The target was subunit F of an archaeal DNA-directed RNA polymerase. Its site was a largely helical surface, with nonpolar side chains set among charged ones, and the starting design was a 63-residue helical minibinder. All structures and binding effects described here were predicted by computation, not measured.

Target sequence: MTDGQYVSLAEVRDMLTAENEKRELLPMQKYALAQATDVCHITKEQADELIAKLLELDFVKDNPALAVKIADILPKYPVDVRAICSKERLVRPLDAEMIDQILDTVAPYL

Starting binder: GSFSFFDFLGNMSVEHIRAYRIIMQMIDEGSSKEEIKEYIEEAKKEEPEVEEFLDVYEEEYLN

Predicted starting complex, target first:
Amino acid sequence: MTDGQYVSLAEVRDMLTAENEKRELLPMQKYALAQATDVCHITKEQADELIAKLLELDFVKDNPALAVKIADILPKYPVDVRAICSKERLVRPLDAEMIDQILDTVAPYL
Amino acid sequence: GSFSFFDFLGNMSVEHIRAYRIIMQMIDEGSSKEEIKEYIEEAKKEEPEVEEFLDVYEEEYLN
Repeated sequence: MTDGQYVSLAEVRDMLTAENEKRELLPMQKYALAQATDVCHITKEQADELIAKLLELDFVKDNPALAVKIADILPKYPVDVRAICSKERLVRPLDAEMIDQILDTVAPYL
Repeated sequence: GSFSFFDFLGNMSVEHIRAYRIIMQMIDEGSSKEEIKEYIEEAKKEEPEVEEFLDVYEEEYLN
């Protein structure tokens, strides 16, 4: 486990893969690895790059948990962004420009 | 999540996985069934590939 408050799925996958090379994982860990492997198609390096770019957005910069959440899901459509942000207390109400900024930032990683 | 879509065909596309992940996150954050149904209705319009999958989910878990 890293020291960060939020860890990307790509990092979870890499951490559990490394642990599994050293010893047999516990049943819950095996389940978590299978889930992370099946749903996460980007590398940890790609996830870290995307998170850094998302944190350049003024309405994301102070919310690294949101950046990780976006990088874990990789939204493709405006409805995806609205759902991801539905319970977020943003510095201002989510609008079309903010949605487009998120989608444009994520698009190279789809 | 506890809901396993591994059993759904065993070969989910990226589009199915994205929709599944969004729903699971909405649940984890306390979204209502009605809010999730609203997401489903809009998502099906954007990505027709996931329509059957999302219809099954709604019938089994939201109704």

The binder's second helix lay across target Val39 and Ile73, and its third covered target Val79 and Ala83. Binder glutamates formed salt bridges with target Lys69, Lys76 and Lys87. Each trial made substitutions in the template, the best design so far.

## Trial 1

Changing glutamate 29 to glutamine, tyrosine 39 to histidine, glutamate 42 to glutamine and alanine 43 to serine gave a far poorer predicted binder. The variant could not be placed reliably. Removing the charge paired with target Lys69, or shrinking the ring over target Val79 and Ala83, may have contributed.

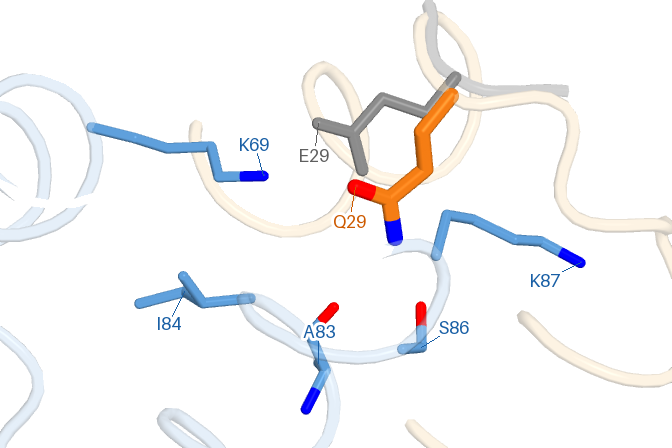
Glutamate 29 to glutamine, overlaid on the template's pose, with the old side chain gray, the new orange, and target residues including Lys69 and Lys87 blue. Each close-up shows one of several predicted models, with close polar atoms joined by dashes; the text follows the consensus of the predictions, so the two can differ.

## Trial 2

With isoleucine 17 to glutamine and glutamate 29 to aspartate, predicted affinity rose, and the variant became the template. Binder Gln17 still touched target Val39 and added a hydrogen bond to the target's Asp38 backbone, which isoleucine's side chain cannot make. Binder Asp29 kept the bridge to target Lys69, while binder Arg21 lost contact with Val39. The new bond plausibly helped, but neither substitution was tested alone.

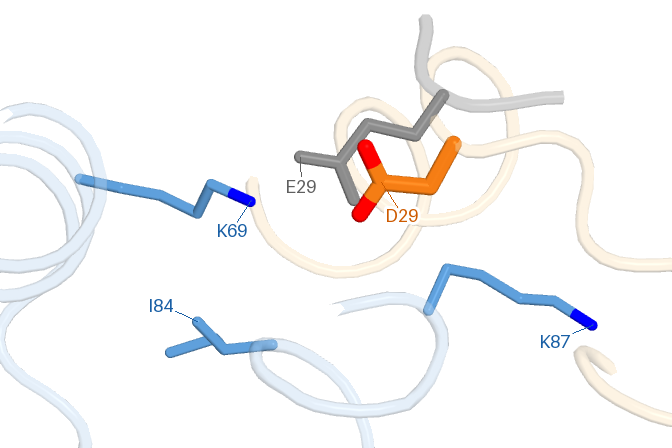
Glutamate 29 to aspartate, beside target Lys69, Ile84 and Lys87.

## Trial 3

Arginine 21 to leucine, glutamine 25 to aspartate, glutamate 46 to alanine and phenylalanine 53 to methionine together came out ahead in the prediction, and all were carried forward. Binder Leu21 traded a hydrogen bond to the target's Asp72 backbone for packing against target Val39 and Ile73, and binder Leu9 also reached Val39. Binder Asp25 added a salt bridge to target Lys69. Binder Ala46 still touched target Tyr77, though a backbone hydrogen bond went, and position 53 made no steady target contact. Better nonpolar and charge matching probably shared the credit.

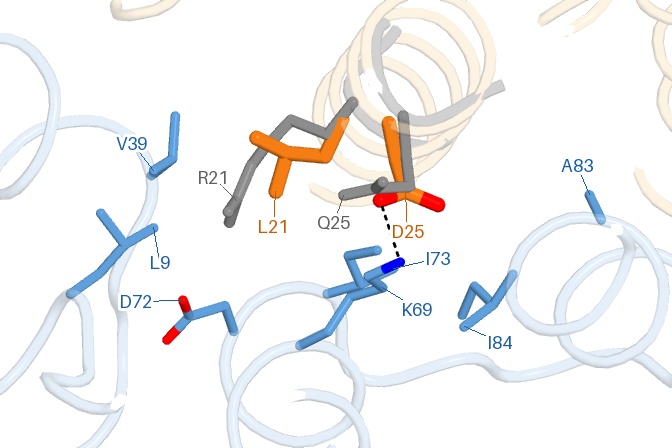
Glutamine 25 to aspartate and arginine 21 to leucine, with target Val39, Lys69 and Ile73.

## Trial 4

Valine 14 to alanine, arginine 18 to lysine, aspartate 25 to serine and glutamate 42 to methionine were predicted to be very damaging together. Binder Lys18 paired with target Asp80, abandoning arginine's hydrogen bond to the target's Leu74 backbone and its packing along Pro75 and Lys76. Binder Ser25 offered target Lys69 only a hydrogen bond. The new salt bridge apparently did not repay these losses.

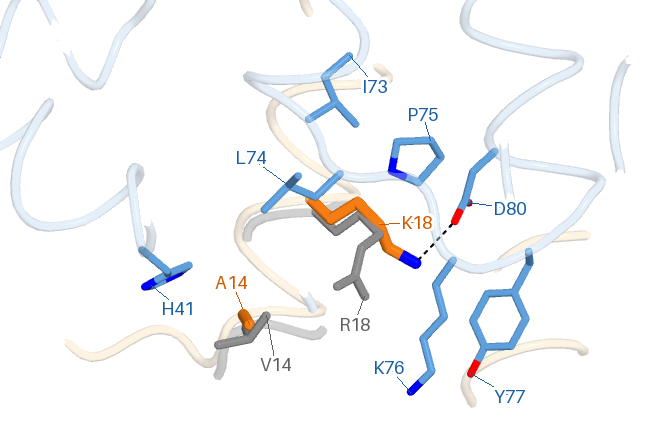
Arginine 18 to lysine and valine 14 to alanine, with target His41, Leu74 and Asp80.

## Trial 5

After leucine 9 to aspartate, tyrosine 20 to proline, tyrosine 39 to glycine and alanine 43 to serine, predicted affinity fell steeply. No dependable complex emerged. Proline and glycine may have destabilized the binder's helices, and aspartate was an unlikely partner for target Val39.

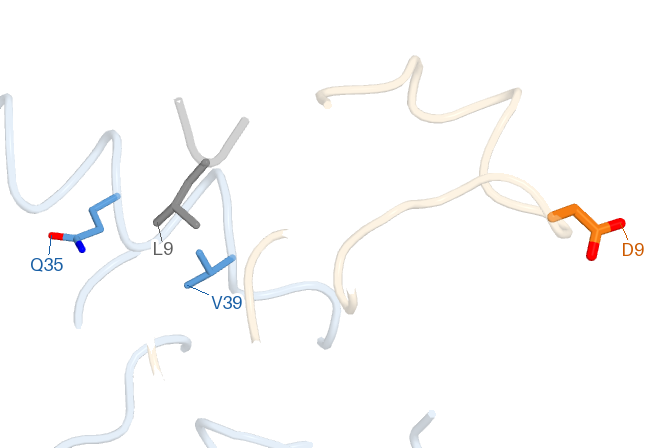
Leucine 9 to aspartate, overlaid on the template's pose near target Gln35 and Val39.

## Trial 6

Valine 14 to alanine, aspartate 29 to arginine, tyrosine 39 to glutamate and glutamate 42 to methionine left the design far behind in the prediction. Its placement was uncertain. Arginine may have repelled target Lys69 and Lys87, while glutamate would cover target Val79 poorly.

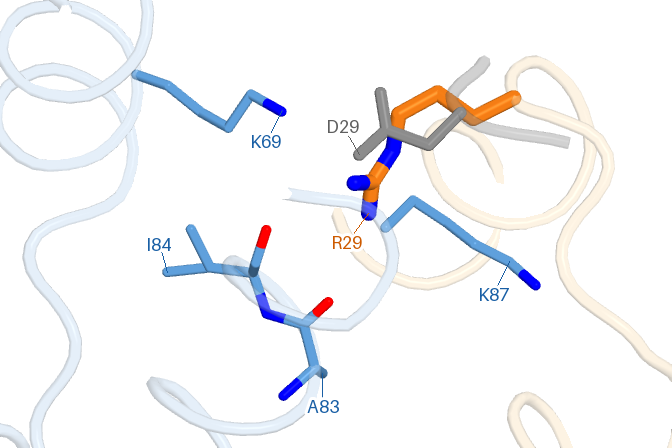
Aspartate 29 to arginine, overlaid on the template's pose near target Lys69 and Lys87.

## Trial 7

Pairing tyrosine 39 to glutamine with alanine 43 to tyrosine was expected to hurt greatly. Binder Gln39 only grazed target Val79 and Ala83, where the ring had rested. Binder Tyr43 reached target Val79 and Asp80, but a ring one helical turn along seemed no replacement.

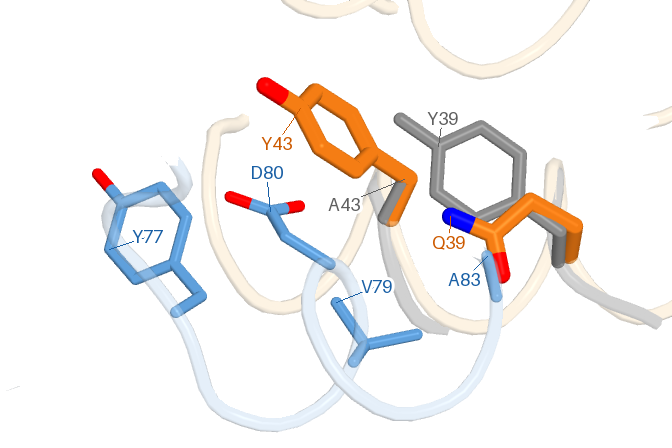
Tyrosine 39 to glutamine and alanine 43 to tyrosine, with target Val79, Asp80 and Ala83.

## Trial 8

Tyrosine 20 to leucine, isoleucine 22 to lysine, glutamate 42 to valine and alanine 46 to phenylalanine produced a much poorer predicted binder. Its contacts could not be trusted. Binder Ile22 had lain against target Ile73, so burying a charge there was one possible cost.

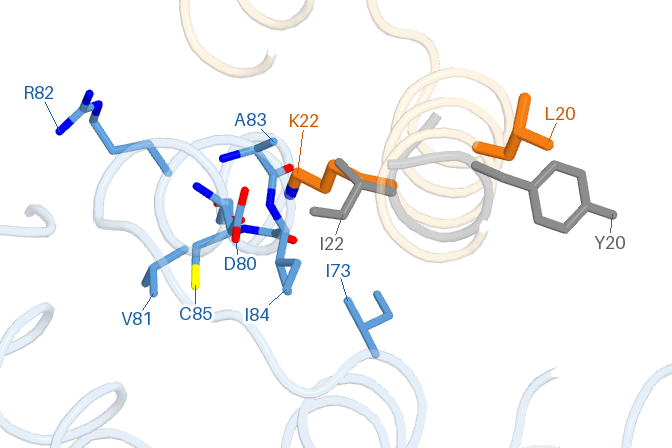
Isoleucine 22 to lysine and tyrosine 20 to leucine, overlaid on the template's pose with target Ile73 and Asp80.

## Trial 9

With arginine 18 to isoleucine and glutamate 42 to lysine, predicted affinity fell sharply. Binder Ile18 touched target Leu74 but lost the backbone hydrogen bond and the contacts with target Pro75 and Lys76. Binder Lys42 still met target Val79. As in trial 4, losing arginine was a likely cause, although packing also shifted elsewhere.

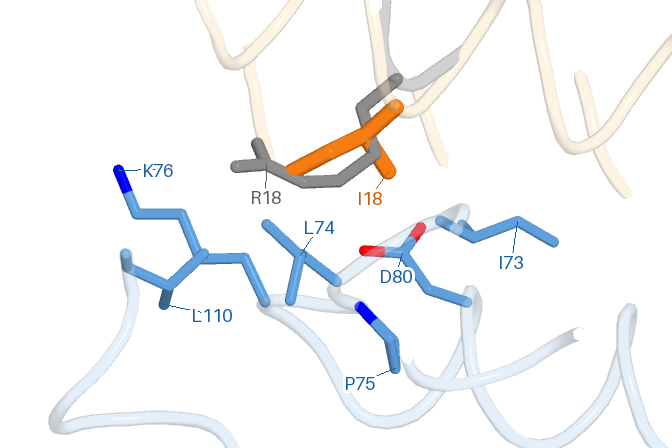
Arginine 18 to isoleucine, beside target Leu74, Pro75 and Lys76.

## Trial 10

Combining glutamine 17 to asparagine, aspartate 25 to proline, aspartate 29 to tyrosine and alanine 43 to arginine was predicted to be severely damaging. The bound arrangement was unresolved. Both acidic partners of target Lys69 were gone, and proline probably distorted the binder's second helix.

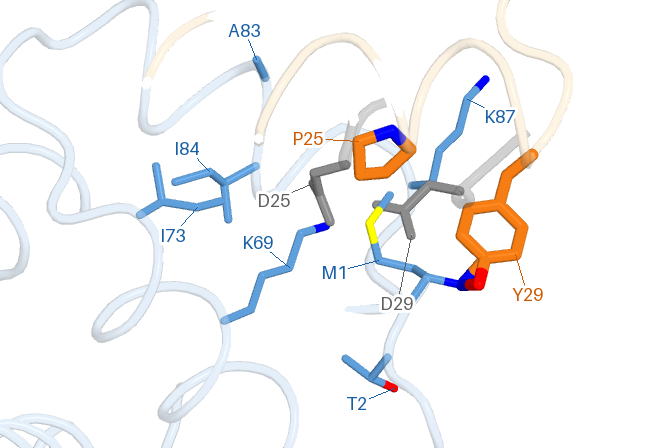
Aspartate 29 to tyrosine and aspartate 25 to proline, with target Lys69, Ile73 and Lys87.

## Trial 11

Tyrosine 20 to isoleucine and serine 31 to glycine were predicted to be tolerated, with no clear change, and the template was kept. Binder position 20 lost a glancing contact with target Gln35, and position 31 still brushed target Lys87. Both seemed peripheral.

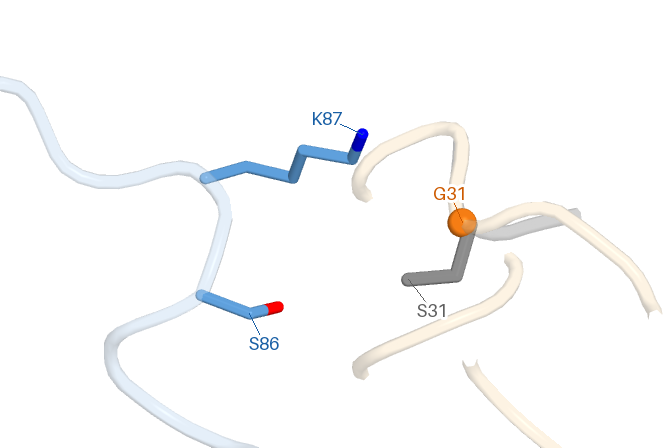
Serine 31 to glycine, beside target Ser86 and Lys87.

## Trial 12

Leucine 9 to methionine, arginine 18 to histidine, aspartate 25 to proline and alanine 43 to valine came out far behind in the prediction. No convincing binding mode appeared. A mid-helix proline and the loss of the side chains that had held target Leu74 and Lys69 were plausible causes.

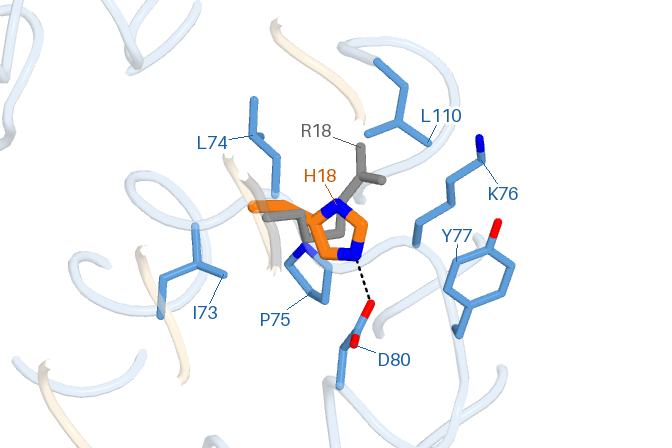
Arginine 18 to histidine, beside target Leu74, Pro75 and Lys76.

## Trial 13

Changing leucine 21 to valine, aspartate 29 to serine, glutamate 35 to aspartate and glutamate 47 to arginine was expected to hurt badly. Binder Val21 no longer reached target Val39, and bridges from positions 29 and 35 to target Lys69 and Lys87 disappeared. Binder Arg47 exchanged a hydrogen bond to target Tyr77 for a bridge to target Asp80. The three shortened side chains apparently lacked reach.

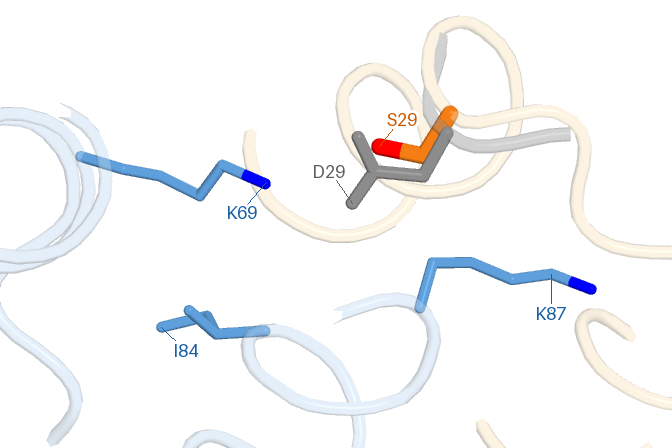
Aspartate 29 to serine, beside target Lys69 and Lys87.

## Trial 14

Leucine 21 to phenylalanine with tyrosine 39 to leucine made a far poorer predicted binder. It found no reliable position. Phenylalanine may have crowded target Val39 and Ile73, or leucine may have covered target Val79 and Ala83 inadequately.

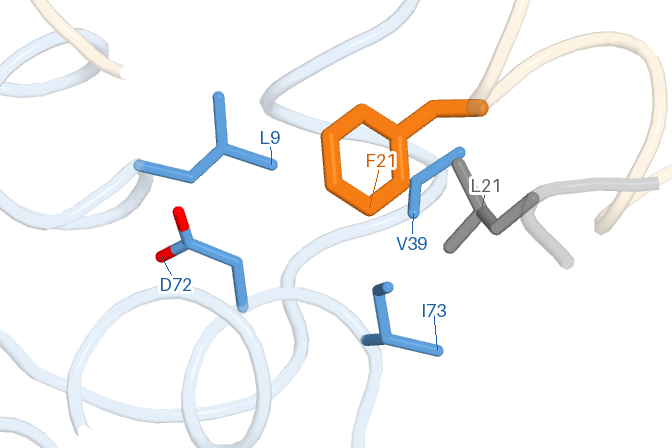
Leucine 21 to phenylalanine, with target Val39 and Ile73.

## Trial 15

After glutamate 15 to glutamine and glutamate 35 to tyrosine, predicted affinity fell. The salt bridges to target Lys76 and Lys87 were lost, and binder Tyr35 leaning on target Ser86 seemed insufficient compensation.

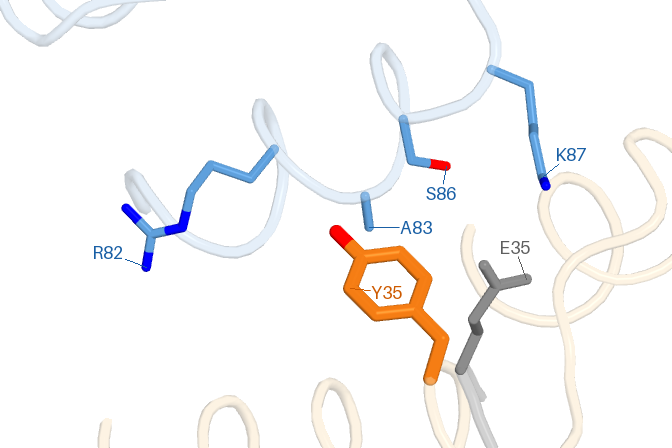
Glutamate 35 to tyrosine, beside target Ser86 and Lys87.

## Trial 16

Isoleucine 22 to phenylalanine and aspartate 25 to glutamate were predicted to be highly damaging as a pair. The modelled complex was unreliable. Both original residues had touched target Ile73, suggesting little room for larger ones, even of similar chemistry.

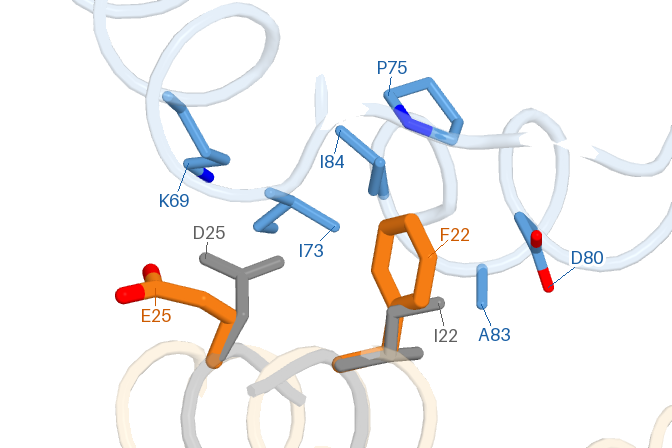
Aspartate 25 to glutamate and isoleucine 22 to phenylalanine, overlaid on the template's pose near target Lys69 and Ile73.

## Trial 17

Tyrosine 20 to valine, aspartate 25 to glutamine, glutamate 35 to asparagine and alanine 43 to methionine came out behind in the prediction. Binder Gln25 hydrogen-bonded to target Lys69 and the Ala83 backbone, but the salt bridges to target Lys69 and Lys87 all vanished. Neutral hydrogen bonds appeared not to replace them.

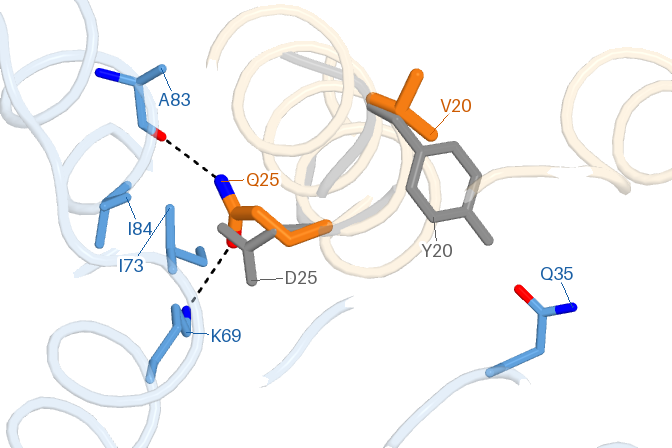
Aspartate 25 to glutamine and tyrosine 20 to valine, with target Gln35, Lys69 and Ala83.

## Trial 18

With glycine 10 to alanine, glutamate 35 to serine, alanine 46 to glycine and glutamate 47 to alanine, predicted affinity fell a long way. Binder Ser35 lost target Lys87, and binder Asp29 lost its bridge to target Lys69. The hydrogen bond to target Tyr77 passed from binder position 47 to the Gly46 backbone, so the missing bridges may have mattered more.

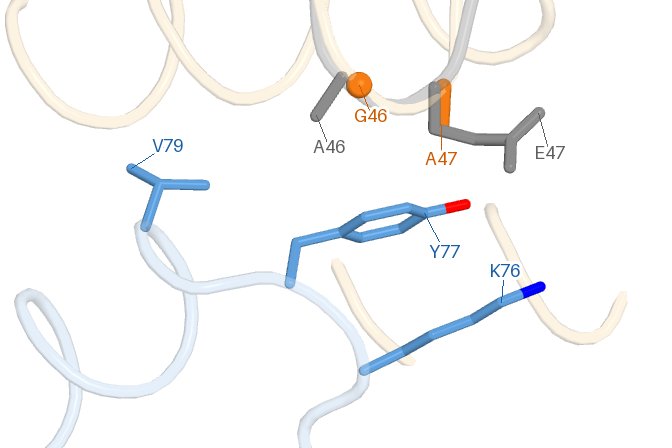
Glutamate 47 to alanine and alanine 46 to glycine, with target Lys76, Tyr77 and Val79.

## Trial 19

Isoleucine 22 to tyrosine plus methionine 26 to glutamate was expected to hurt severely. No trustworthy arrangement was found. A bulky ring by target Ile73 and a charge by target Ala83 could each have spoiled nonpolar packing.

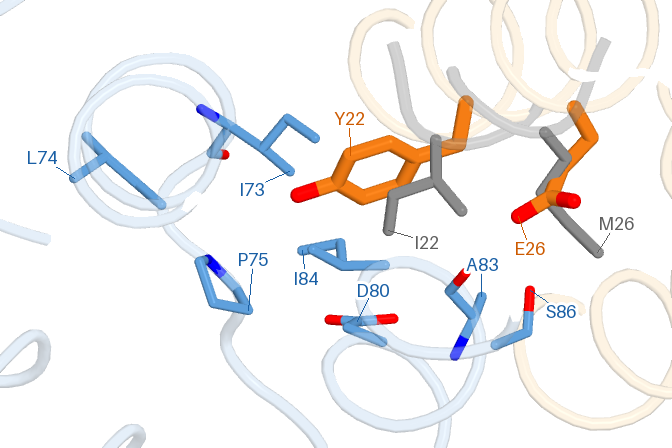
Isoleucine 22 to tyrosine and methionine 26 to glutamate, overlaid on the template's pose near target Ile73 and Ala83.

## Final design

The best design came from trial 3 and included the substitutions of trial 2. It was a far better predicted binder than the start, with a confidently modelled interface.

Final binder: GSFSFFDFLGNMSVEHQRAYLIIMDMIDDGSSKEEIKEYIEEAKKAEPEVEEMLDVYEEEYLN

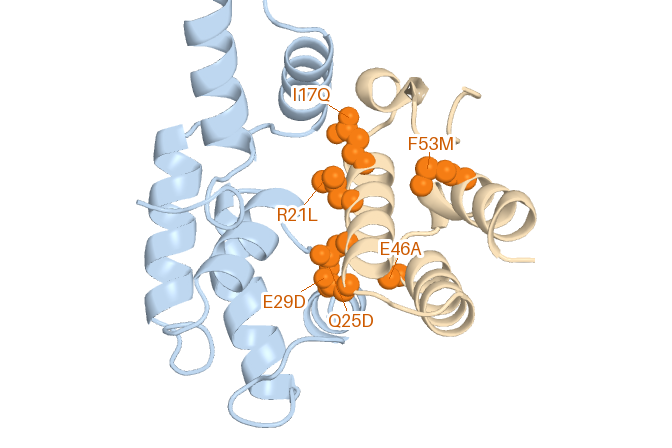
The final complex, with the target pale blue, the binder pale orange and side chains that differ from the start as orange spheres.

The predictions favored a closely fitted nonpolar center, although grouped substitutions left each position's role an inference. Binder Leu9, Leu21 and Ile22 covered target Val39 and Ile73, while binder Met26 and Tyr39 covered the target's Val79 and Ala83 patch.

Around that center they favored acids facing the target's lysines: binder Glu15 for Lys76, the short Asp25 and Asp29 for Lys69, and the longer Glu35 for Lys87. Binder Gln17 and Arg18 donated hydrogen bonds to the target's backbone, and binder Glu47 accepted one from target Tyr77. Binder positions 20 and 31 allowed some variation. The predictions disfavored combinations that removed those acids, replaced Arg18 or Tyr39, put aromatic rings at 21 or 22, charged 22 or 26, or introduced proline into the second helix.